The target was a DUF2750 domain-containing protein from Desulfuromonadia.

Target sequence: MSIEYLGEKVFLQESKDAAQVWVLRGTHKNIYAMELDKTGFSLPVWSSEEKAADFVKNARPIGQKYKPEAVPLGVFSQTWLSDQSMAIAELQINPDGKSTRVLVITKEEFWSIQA

Starting minibinder sequence: GEIPTRTIRVRFEYEGELSPFEIEIEVPDDRERPFPTYEQLAAAMAAELRANGVEVDFDELYDNVDFINPLNEDSLSQ

In silico complex, binder last:
Amino acid sequence: MSIEYLGEKVFLQESKDAAQVWVLRGTHKNIYAMELDKTGFSLPVWSSEEKAADFVKNARPIGQKYKPEAVPLGVFSQTWLSDQSMAIAELQINPDGKSTRVLVITKEEFWSIQA
Amino acid sequence: GEIPTRTIRVRFEYEGELSPFEIEIEVPDDRERPFPTYEQLAAAMAAELRANGVEVDFDELYDNVDFINPLNEDSLSQ
């Protein structure tokens, strides 16, 4: 319907086809994410290495500290997005590192598409 | 009413300092969920460091900061 829904569908289809998602890993095993005061983390994710690498190039201060890393989709959905472990509340979808506007979906929205 | 806000919590270590630092940044909580720019984040960290008596070279701020983020491999294995 809207351009936002198209971006969500592209992300989900590409991640499913590749059986993986991409995140940014730092030097101490940490993952780039924004901690929300009351609801856990807002986690940036990418559907391809190229998109994650573009973010790293465009968001220069962040790009100096983090590298793209693939996470198998099964591990991501079953372990990282588990209600038990992480309190990841939302995903930032394919941020480009140039815009302050970011498509965001909830963990529940991610799961609804995987079913 | 007022535009709702949400609070982003940022914890970090700074080169040469023994204790970590923590700041909170309020951003509008709208449909596009804007986050602080890296300039806003840098300014907030610099302000906190200076309030604690730390001299800050703004041009090298990010080279001297290590973000503390509990989202890591150990947390994911729990």

All structures and binding changes described here were computed, and none was observed in an experiment.

## Candidate 1: I8->M

Binder I8, in the first strand, had no assignable contacts because the starting design could not be placed reliably on the target. Introduced into this binder, I8->M was predicted to be roughly neutral for binding. The flexible methionine lay against target M34, with no evident benefit, and the start remained the running best.

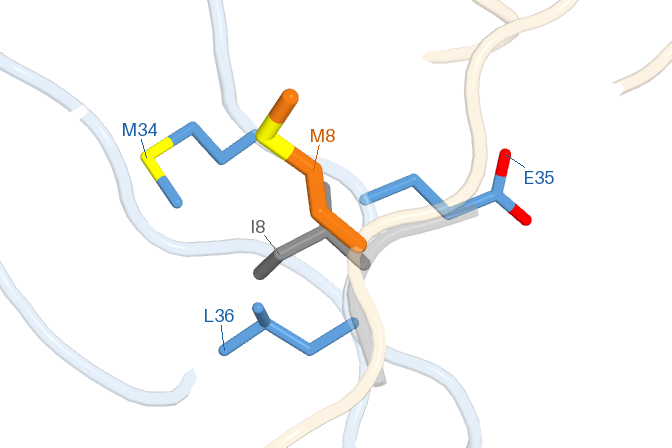
Binder I8->M is shown near target M34, E35 and L36, with the old side chain gray, the new one orange and target residues blue. Only one of the repeated predictions is pictured each time, with dashes for its possible hydrogen bonds; a bond that most other predictions lack is treated as absent in the text.

## Candidate 2: Y38->R, D63->P, N69->F

Next came Y38->R in the binder's first helix, with D63->P and N69->F in loops, all at positions without known partners. Together they hurt predicted binding. The variant also lacked a dependable placement, so no contact explained the decline, and it was dropped.

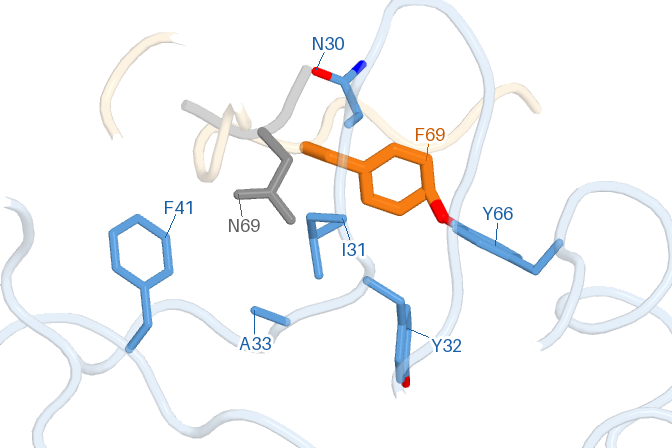
Binder N69->F is shown near target Y32, A33 and F41.

## Candidate 3: N69->V, N72->G

Here the mutations were N69->V and N72->G, replacing binder loop asparagines whose contacts were unknown. Predicted binding worsened, and neither was kept. The complex remained unresolved. Glycine may have loosened the loop, but the two effects could not be separated.

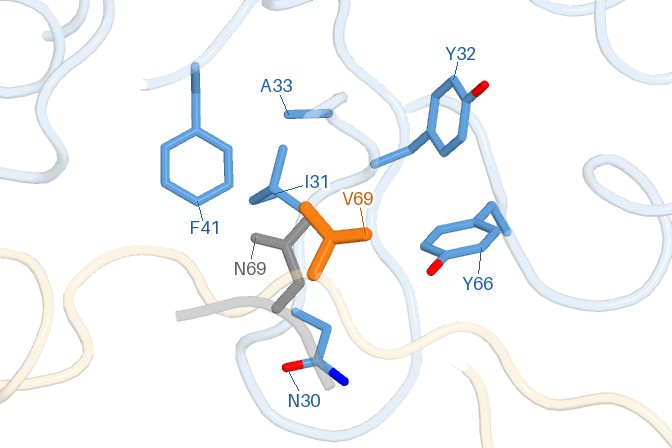
Binder N69->V is shown near target Y32, A33 and F41.

## Candidate 4: R6->K, Y38->F, N69->G

R6->K, Y38->F and N69->G altered a strand, a helix and a loop of the still unplaced binder. Relative to the running best, they made the predicted interaction neither clearly stronger nor weaker. No trustworthy interface emerged, and the starting design stayed.

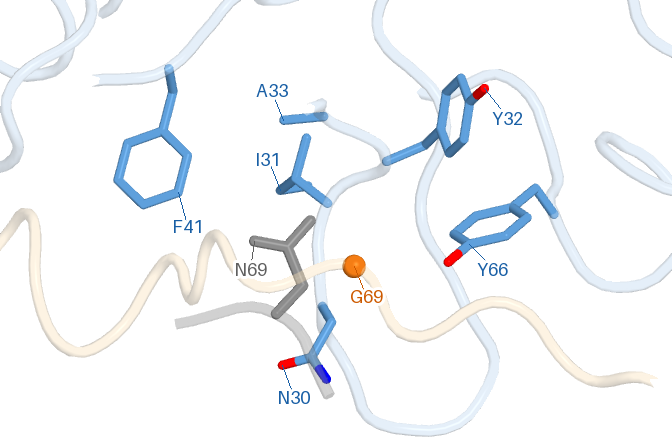
Binder N69->G is shown near target Y32, A33 and F41.

## Candidate 5: D30->T, E32->I, N69->V

D30->T and E32->I removed acids from a binder loop and the third strand, alongside N69->V; none of the old residues had defined partners. Against the running best, the predicted advantage went to the variant, and all three were carried forward.

The binder now had a credible position. Its I32 rested on target R101 and L103, V69 lay against target Y32 and A33, and T30 grazed target V104. Trading polar groups for branched, less polar ones probably suited these surfaces, though no single mutation could be credited.

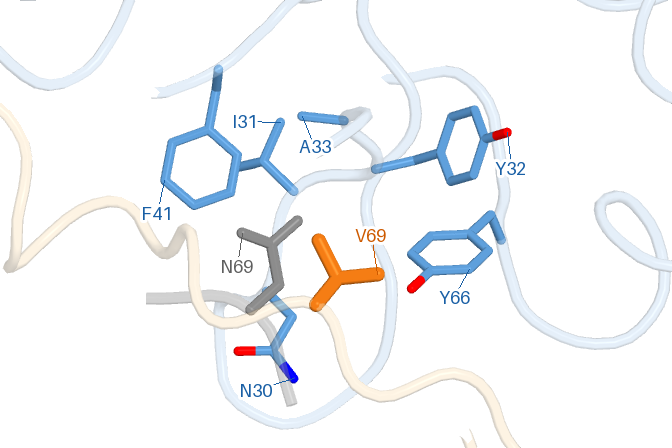
Binder N69->V is shown beside target Y32, A33 and their neighbors.

## Candidate 6: R9->F, R31->M, P34->K

This candidate combined R9->F, R31->M and P34->K. Binder R9 had a salt bridge and backbone hydrogen bond with target E35. Binder R31 bridged target E8 and E109 and bonded to the V104 backbone, while P34 brushed target T100 and R101. With these mutations, the modelled association deteriorated sharply, and they were rejected. The binder lost its defined position, plausibly because uncharged replacements for the arginines left target acids without partners.

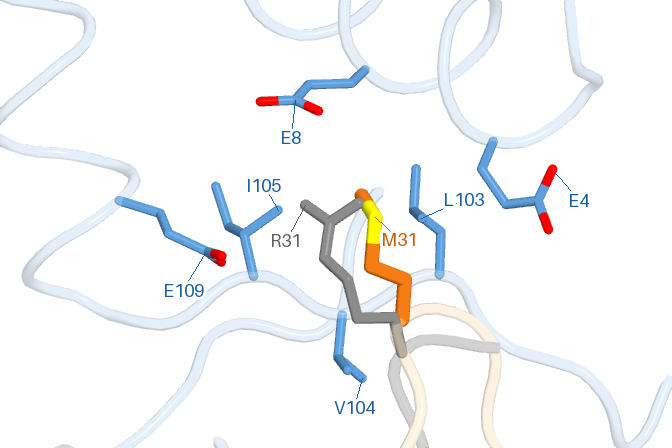
Binder R31->M is shown near target E8, V104 and E109.

## Candidate 7: R31->V, Y38->F

R31->V replaced the binder arginine spanning target E8 and E109, and Y38->F changed the tyrosine lying against target A59. Introduced together, they were a large setback for predicted binding and were not kept. No reliable complex formed. Valine cannot make salt bridges, which made R31->V a suspect, although this pair alone could not settle it.

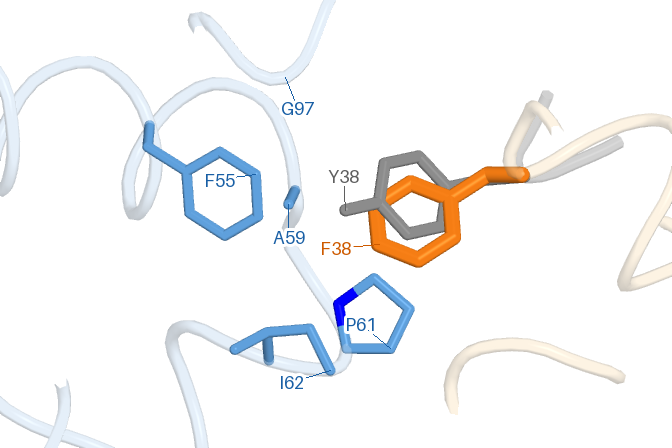
Binder Y38->F is shown near target A59, P61 and I62.

## Candidate 8: Y62->F, L71->G, S77->L

Consider Y62->F, L71->G and S77->L. Binder Y62 leaned on target P61, and S77 skimmed target T79. Binder L71 nestled against target I31 and F41, with a backbone hydrogen bond to I31. The combination badly hurt predicted binding and was discarded. The placement became uncertain, perhaps because glycine removed a hydrophobic anchor and made its loop more flexible.

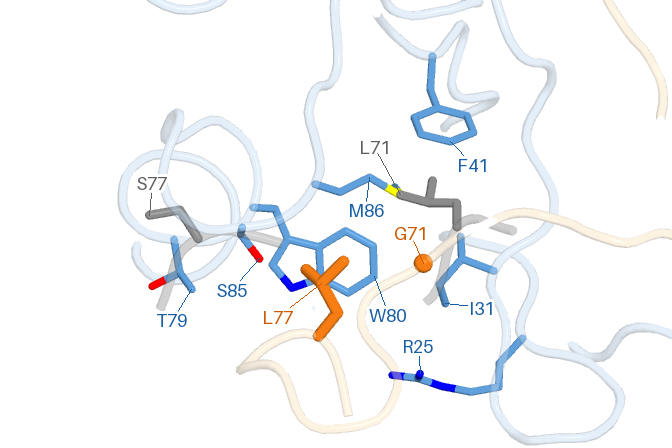
Binder L71->G and S77->L are shown near target I31, F41, T79 and W80.

## Candidate 9: Y62->F, L71->G

This time Y62->F and L71->G came without S77->L, again changing the binder residues against target P61 and against I31 and F41. Predicted binding worsened greatly, and the running best stood. The complex was again undefined, so the decline did not require S77->L. Losing a whole leucine side chain seemed a likelier cause than losing a hydroxyl, but neither was tested alone.

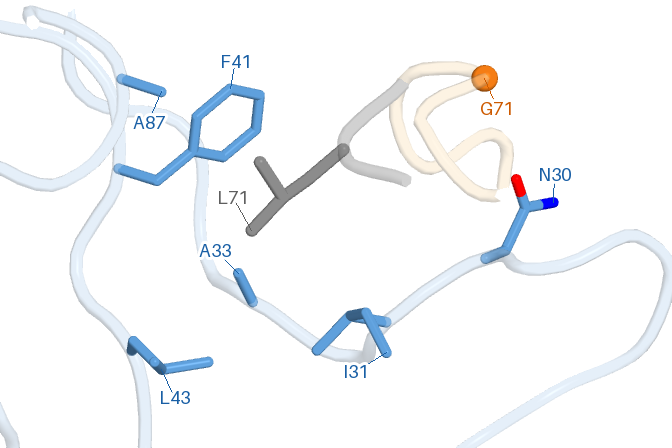
Binder L71->G is shown near target I31 and F41, with the variant laid onto the earlier design's pose.

## Candidate 10: Y38->F

Y38->F alone removed the hydroxyl from the binder helix residue touching target A59. Relative to the running best, it made the predicted interaction stronger, and it was adopted.

The phenylalanine contacted target P61 and I62 as well as A59. This nonpolar patch probably accepted a plain ring more readily than one whose hydroxyl needs water or a hydrogen-bond partner. The result also pointed to R31->V as the damaging mutation in candidate 7.

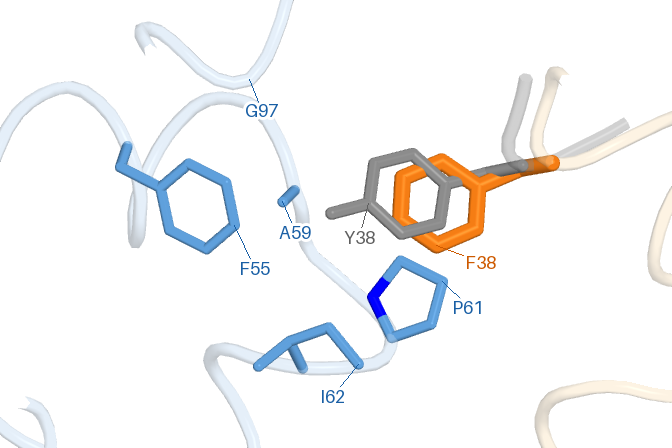
Binder Y38->F is shown beside target A59, P61 and I62.

## Candidate 11: P34->E, D74->Y

P34->E changed a binder strand residue that only brushed target T100 and R101, while D74->Y replaced a second-helix acid paired with target K29. In the predicted comparison with the running best, the variant had the advantage, and both were kept.

Binder E34 lay against target T100, hydrogen-bonded to it and formed a salt bridge with R101. Y74 found no steady partner, and binder N72 and E73 also let go of target K29. Elsewhere, binder R6, P70 and L76 gained contacts with target L36, E35 and S85, respectively. The glutamate's polar pairing may have helped, but it was not isolated.

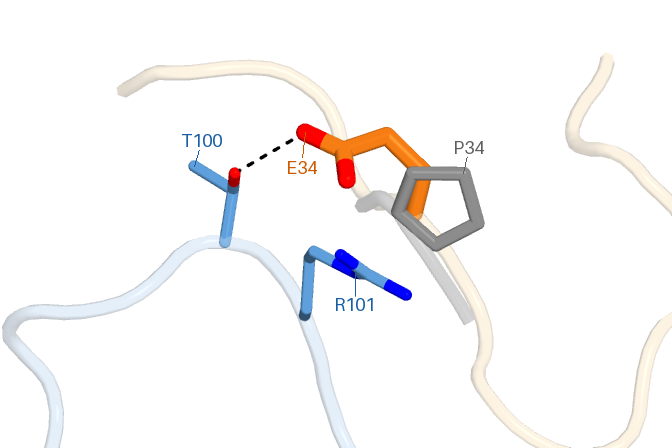
Binder P34->E is shown beside target T100 and R101.

## Candidate 12: T7->I, F35->Y

T7->I and F35->Y both fell in binder strands. T7 hydrogen-bonded with target D37, while F35 sat against target M34, Q92 and V102 and bonded to the T100 backbone. With this pair, the modelled association deteriorated severely, and it was rejected.

Y35 kept those contacts and added hydrogen bonds to target S42 and E90. I7 retained the backbone pairing with D37 but lost the other hydrogen bond. Binder R6 also lost its salt bridge to D37, and binder E34 and F67 lost packing with target T100 and I62. The new bonds may not have repaid those losses and the cost of taking a hydroxyl out of water.

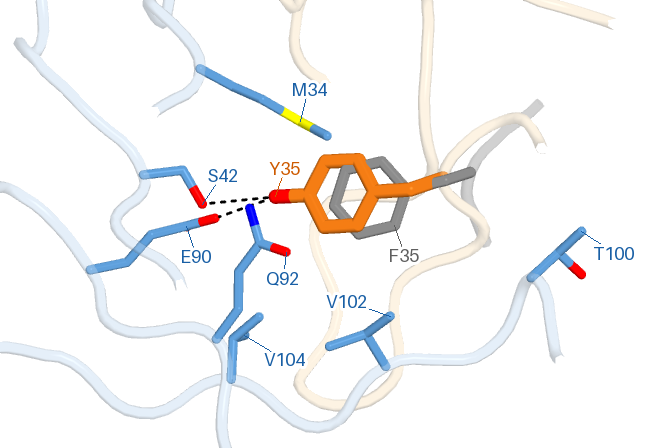
Binder F35->Y is shown among target M34, S42, E90, Q92 and V102.

## Candidate 13: N72->G

Binder N72 made only glancing contact with the target loop at K29, N30 and I31. Introduced by itself, N72->G was a setback for predicted binding and was not retained.

Glycine still skimmed that loop, and also target R25, while binder V69 gained contact with target I31. However, binder E73 lost its salt bridge to R25, and L76 lost its hold on target S85 and I88. Asparagine may therefore have helped position the following helix.

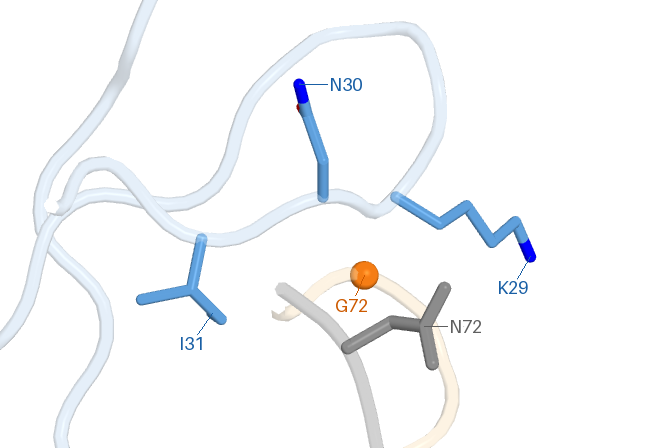
Binder N72->G is shown beside target K29, N30 and I31.

## Candidate 14: E2->P, L18->P, T37->S

Now take E2->P, L18->P and T37->S, all in binder loops. E2 and L18 had no lasting target contacts, and T37 just reached target T100. The set helped predicted binding and became part of the running best. The prolines stayed clear of the target and serine still only grazed T100, so contacts did not explain the gain. Loop stiffening by proline was one possibility.

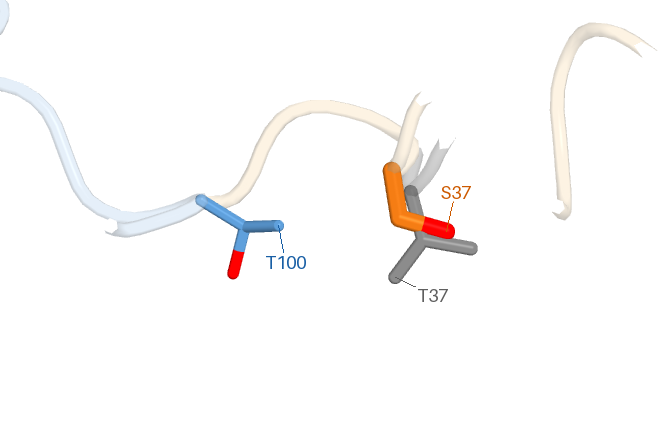
Binder T37->S is shown beside target T100.

## Candidate 15: F38->Y, M45->A, V69->F

The mutations here were F38->Y, M45->A and V69->F. Binder F38 covered target A59, P61 and I62, M45 had no steady partner, and V69 touched target Y32 and A33. Predicted binding worsened, and the set was dropped.

Y38 lost A59, and A45 remained out of contact. F69 exchanged A33 for target I62 and gained a backbone hydrogen bond with target N30. Binder L71 picked up A33, but R6, Y62 and F67 lost contacts with target E90, P61 and I62, respectively. The restored hydroxyl probably cost something, consistent with candidate 10, and the bulkier F69 may have displaced its neighbors.

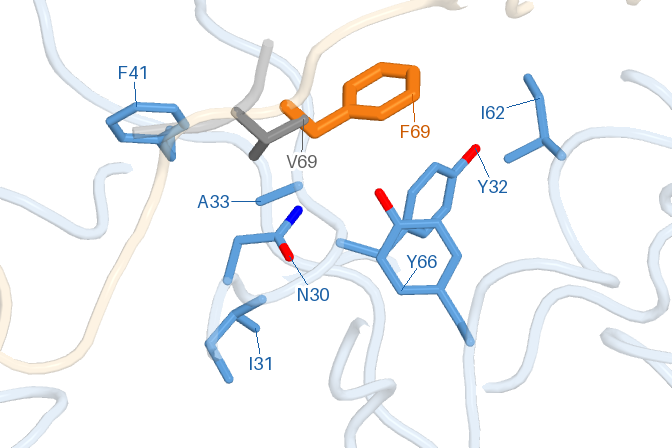
Binder V69->F is shown among target N30, Y32, A33 and I62.

## Candidate 16: R6->F, I32->V, D63->L

R6->F replaced a binder arginine that touched target L36 and bridged D37 and E90. I32->V shortened the side chain against target E4, R101 and L103, and D63->L changed one grazing target Q64. Relative to the running best, the predicted interaction was far weaker, so none was kept. The binder could no longer be placed reliably. Lost charge pairing and reduced packing were both plausible causes.

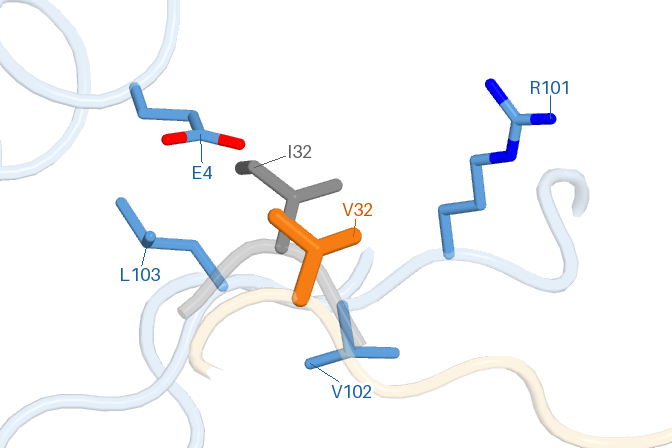
Binder I32->V is shown near target E4, R101 and L103.

## Candidate 17: V65->N, E73->Q

V65->N altered a residue in the binder's fourth strand that made a backbone hydrogen bond with target K65. E73->Q neutralized an acid paired with target R25 but also close to target E69. In predicted binding, the running best held a wide advantage and stayed.

The binder shifted. Its N65 met target P61 and Q64, while Q73 had no steady partner. Binder I68 gained target P61, and Y74 gained target F41 and M86, but Y62, F67 and V69 lost packing. Any relief of repulsion from E69 apparently fell short of offsetting the lost interactions.

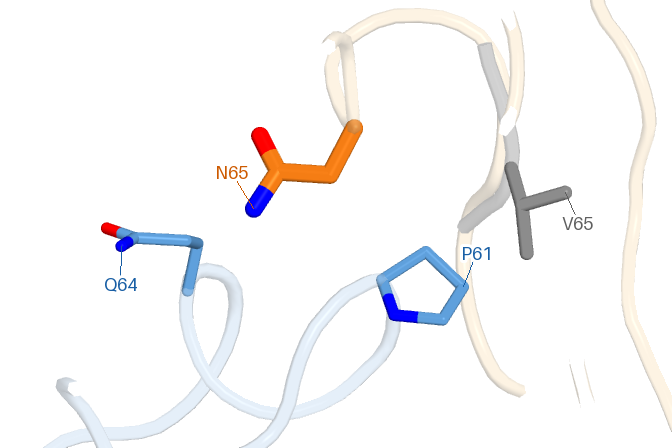
Binder V65->N is shown near target P61 and Q64, with the old binder laid onto the new pose.

## Candidate 18: R31->E, E34->M, Y62->L

R31->E reversed the binder's charge beside target E8 and E109. E34->M replaced the hydrogen-bond partner of target T100, and Y62->L removed the ring against target P61. With these mutations, the modelled association deteriorated greatly, and they were discarded. No dependable placement remained. An acid facing target acids would be expected to repel, although the other mutations may have contributed.

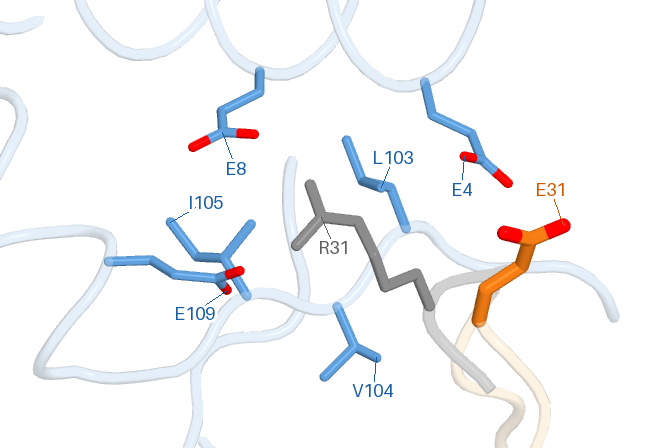
Binder R31->E is shown near target E8, V104 and E109, with the variant laid onto the earlier design's pose.

## Candidate 19: I32->Q, E34->Q, E73->A

I32->Q changed the binder residue against target E4, R101 and L103, while E34->Q and E73->A removed the acids engaging target T100 and R25. Introduced together, they were a major setback for predicted binding and were rejected. The complex became unresolved, possibly because a hydrophobic contact and a salt bridge were sacrificed at once.

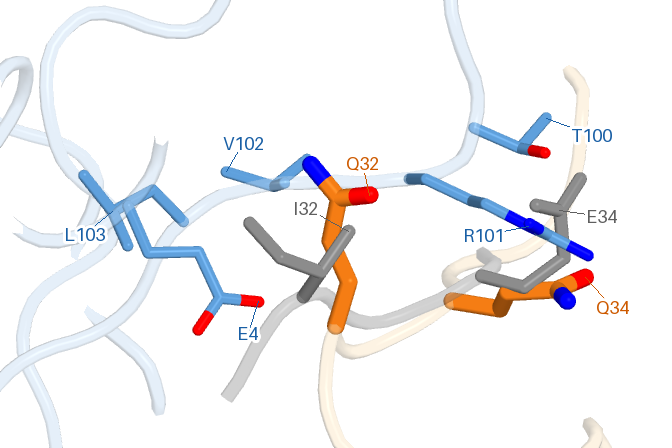
Binder I32->Q and E34->Q are shown near target E4, T100, R101 and L103.

## The best design and what the target favored

The best design overall was candidate 14: GPIPTRTIRVRFEYEGEPSPFEIEIEVPDTRIREFPSFEQLAAAMAAELRANGVEVDFDELYDNVDFIVPLNEYSLSQ

It carried E2->P, L18->P, D30->T, E32->I, P34->E, T37->S, Y38->F, N69->V and D74->Y. It was predicted to bind far better than the start, with a confidently modelled interface.

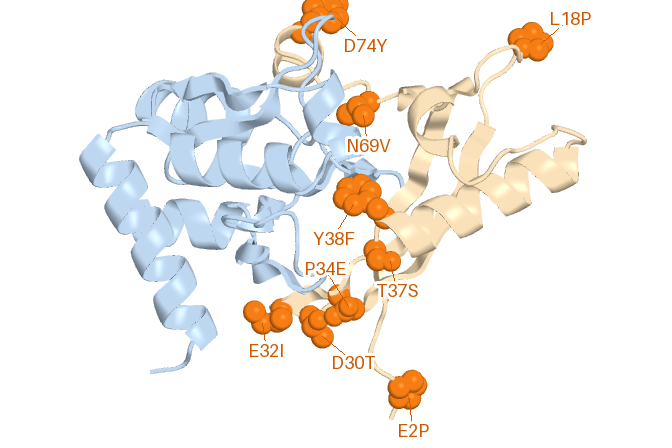
The final complex is shown with the target pale blue, the binder pale orange and side chains that differ from the start as orange spheres.

The predictions favored a binder that paired its backbone with target E35, D37, T100, V102 and V104 and met the target's acids with arginines. Binder R31, facing E8 and E109, had the strongest support. Binder R6 served target D37 and E90, R9 and R11 served E35, and R33 served E90, though R11 and R33 were never varied. Acids suited binder positions 34, 66 and 73, beside target T100, K65 and R25.

The favored nonpolar contacts were binder I32 on target L103, F35 on M34 and V102, V69 on Y32 and A33, and L71 on I31 and F41. Around target P61 and I62, the models placed binder rings at 38, 62 and 67, with phenylalanine preferred to tyrosine at 38.

The predictions argued against removing or reversing the charge at binder position 31, putting glycine at 71 or 72, and adding polar groups at 32, 35, 38 or 65. Only the preferences at 38 and 72 came from single mutations; the others were inferred from combinations.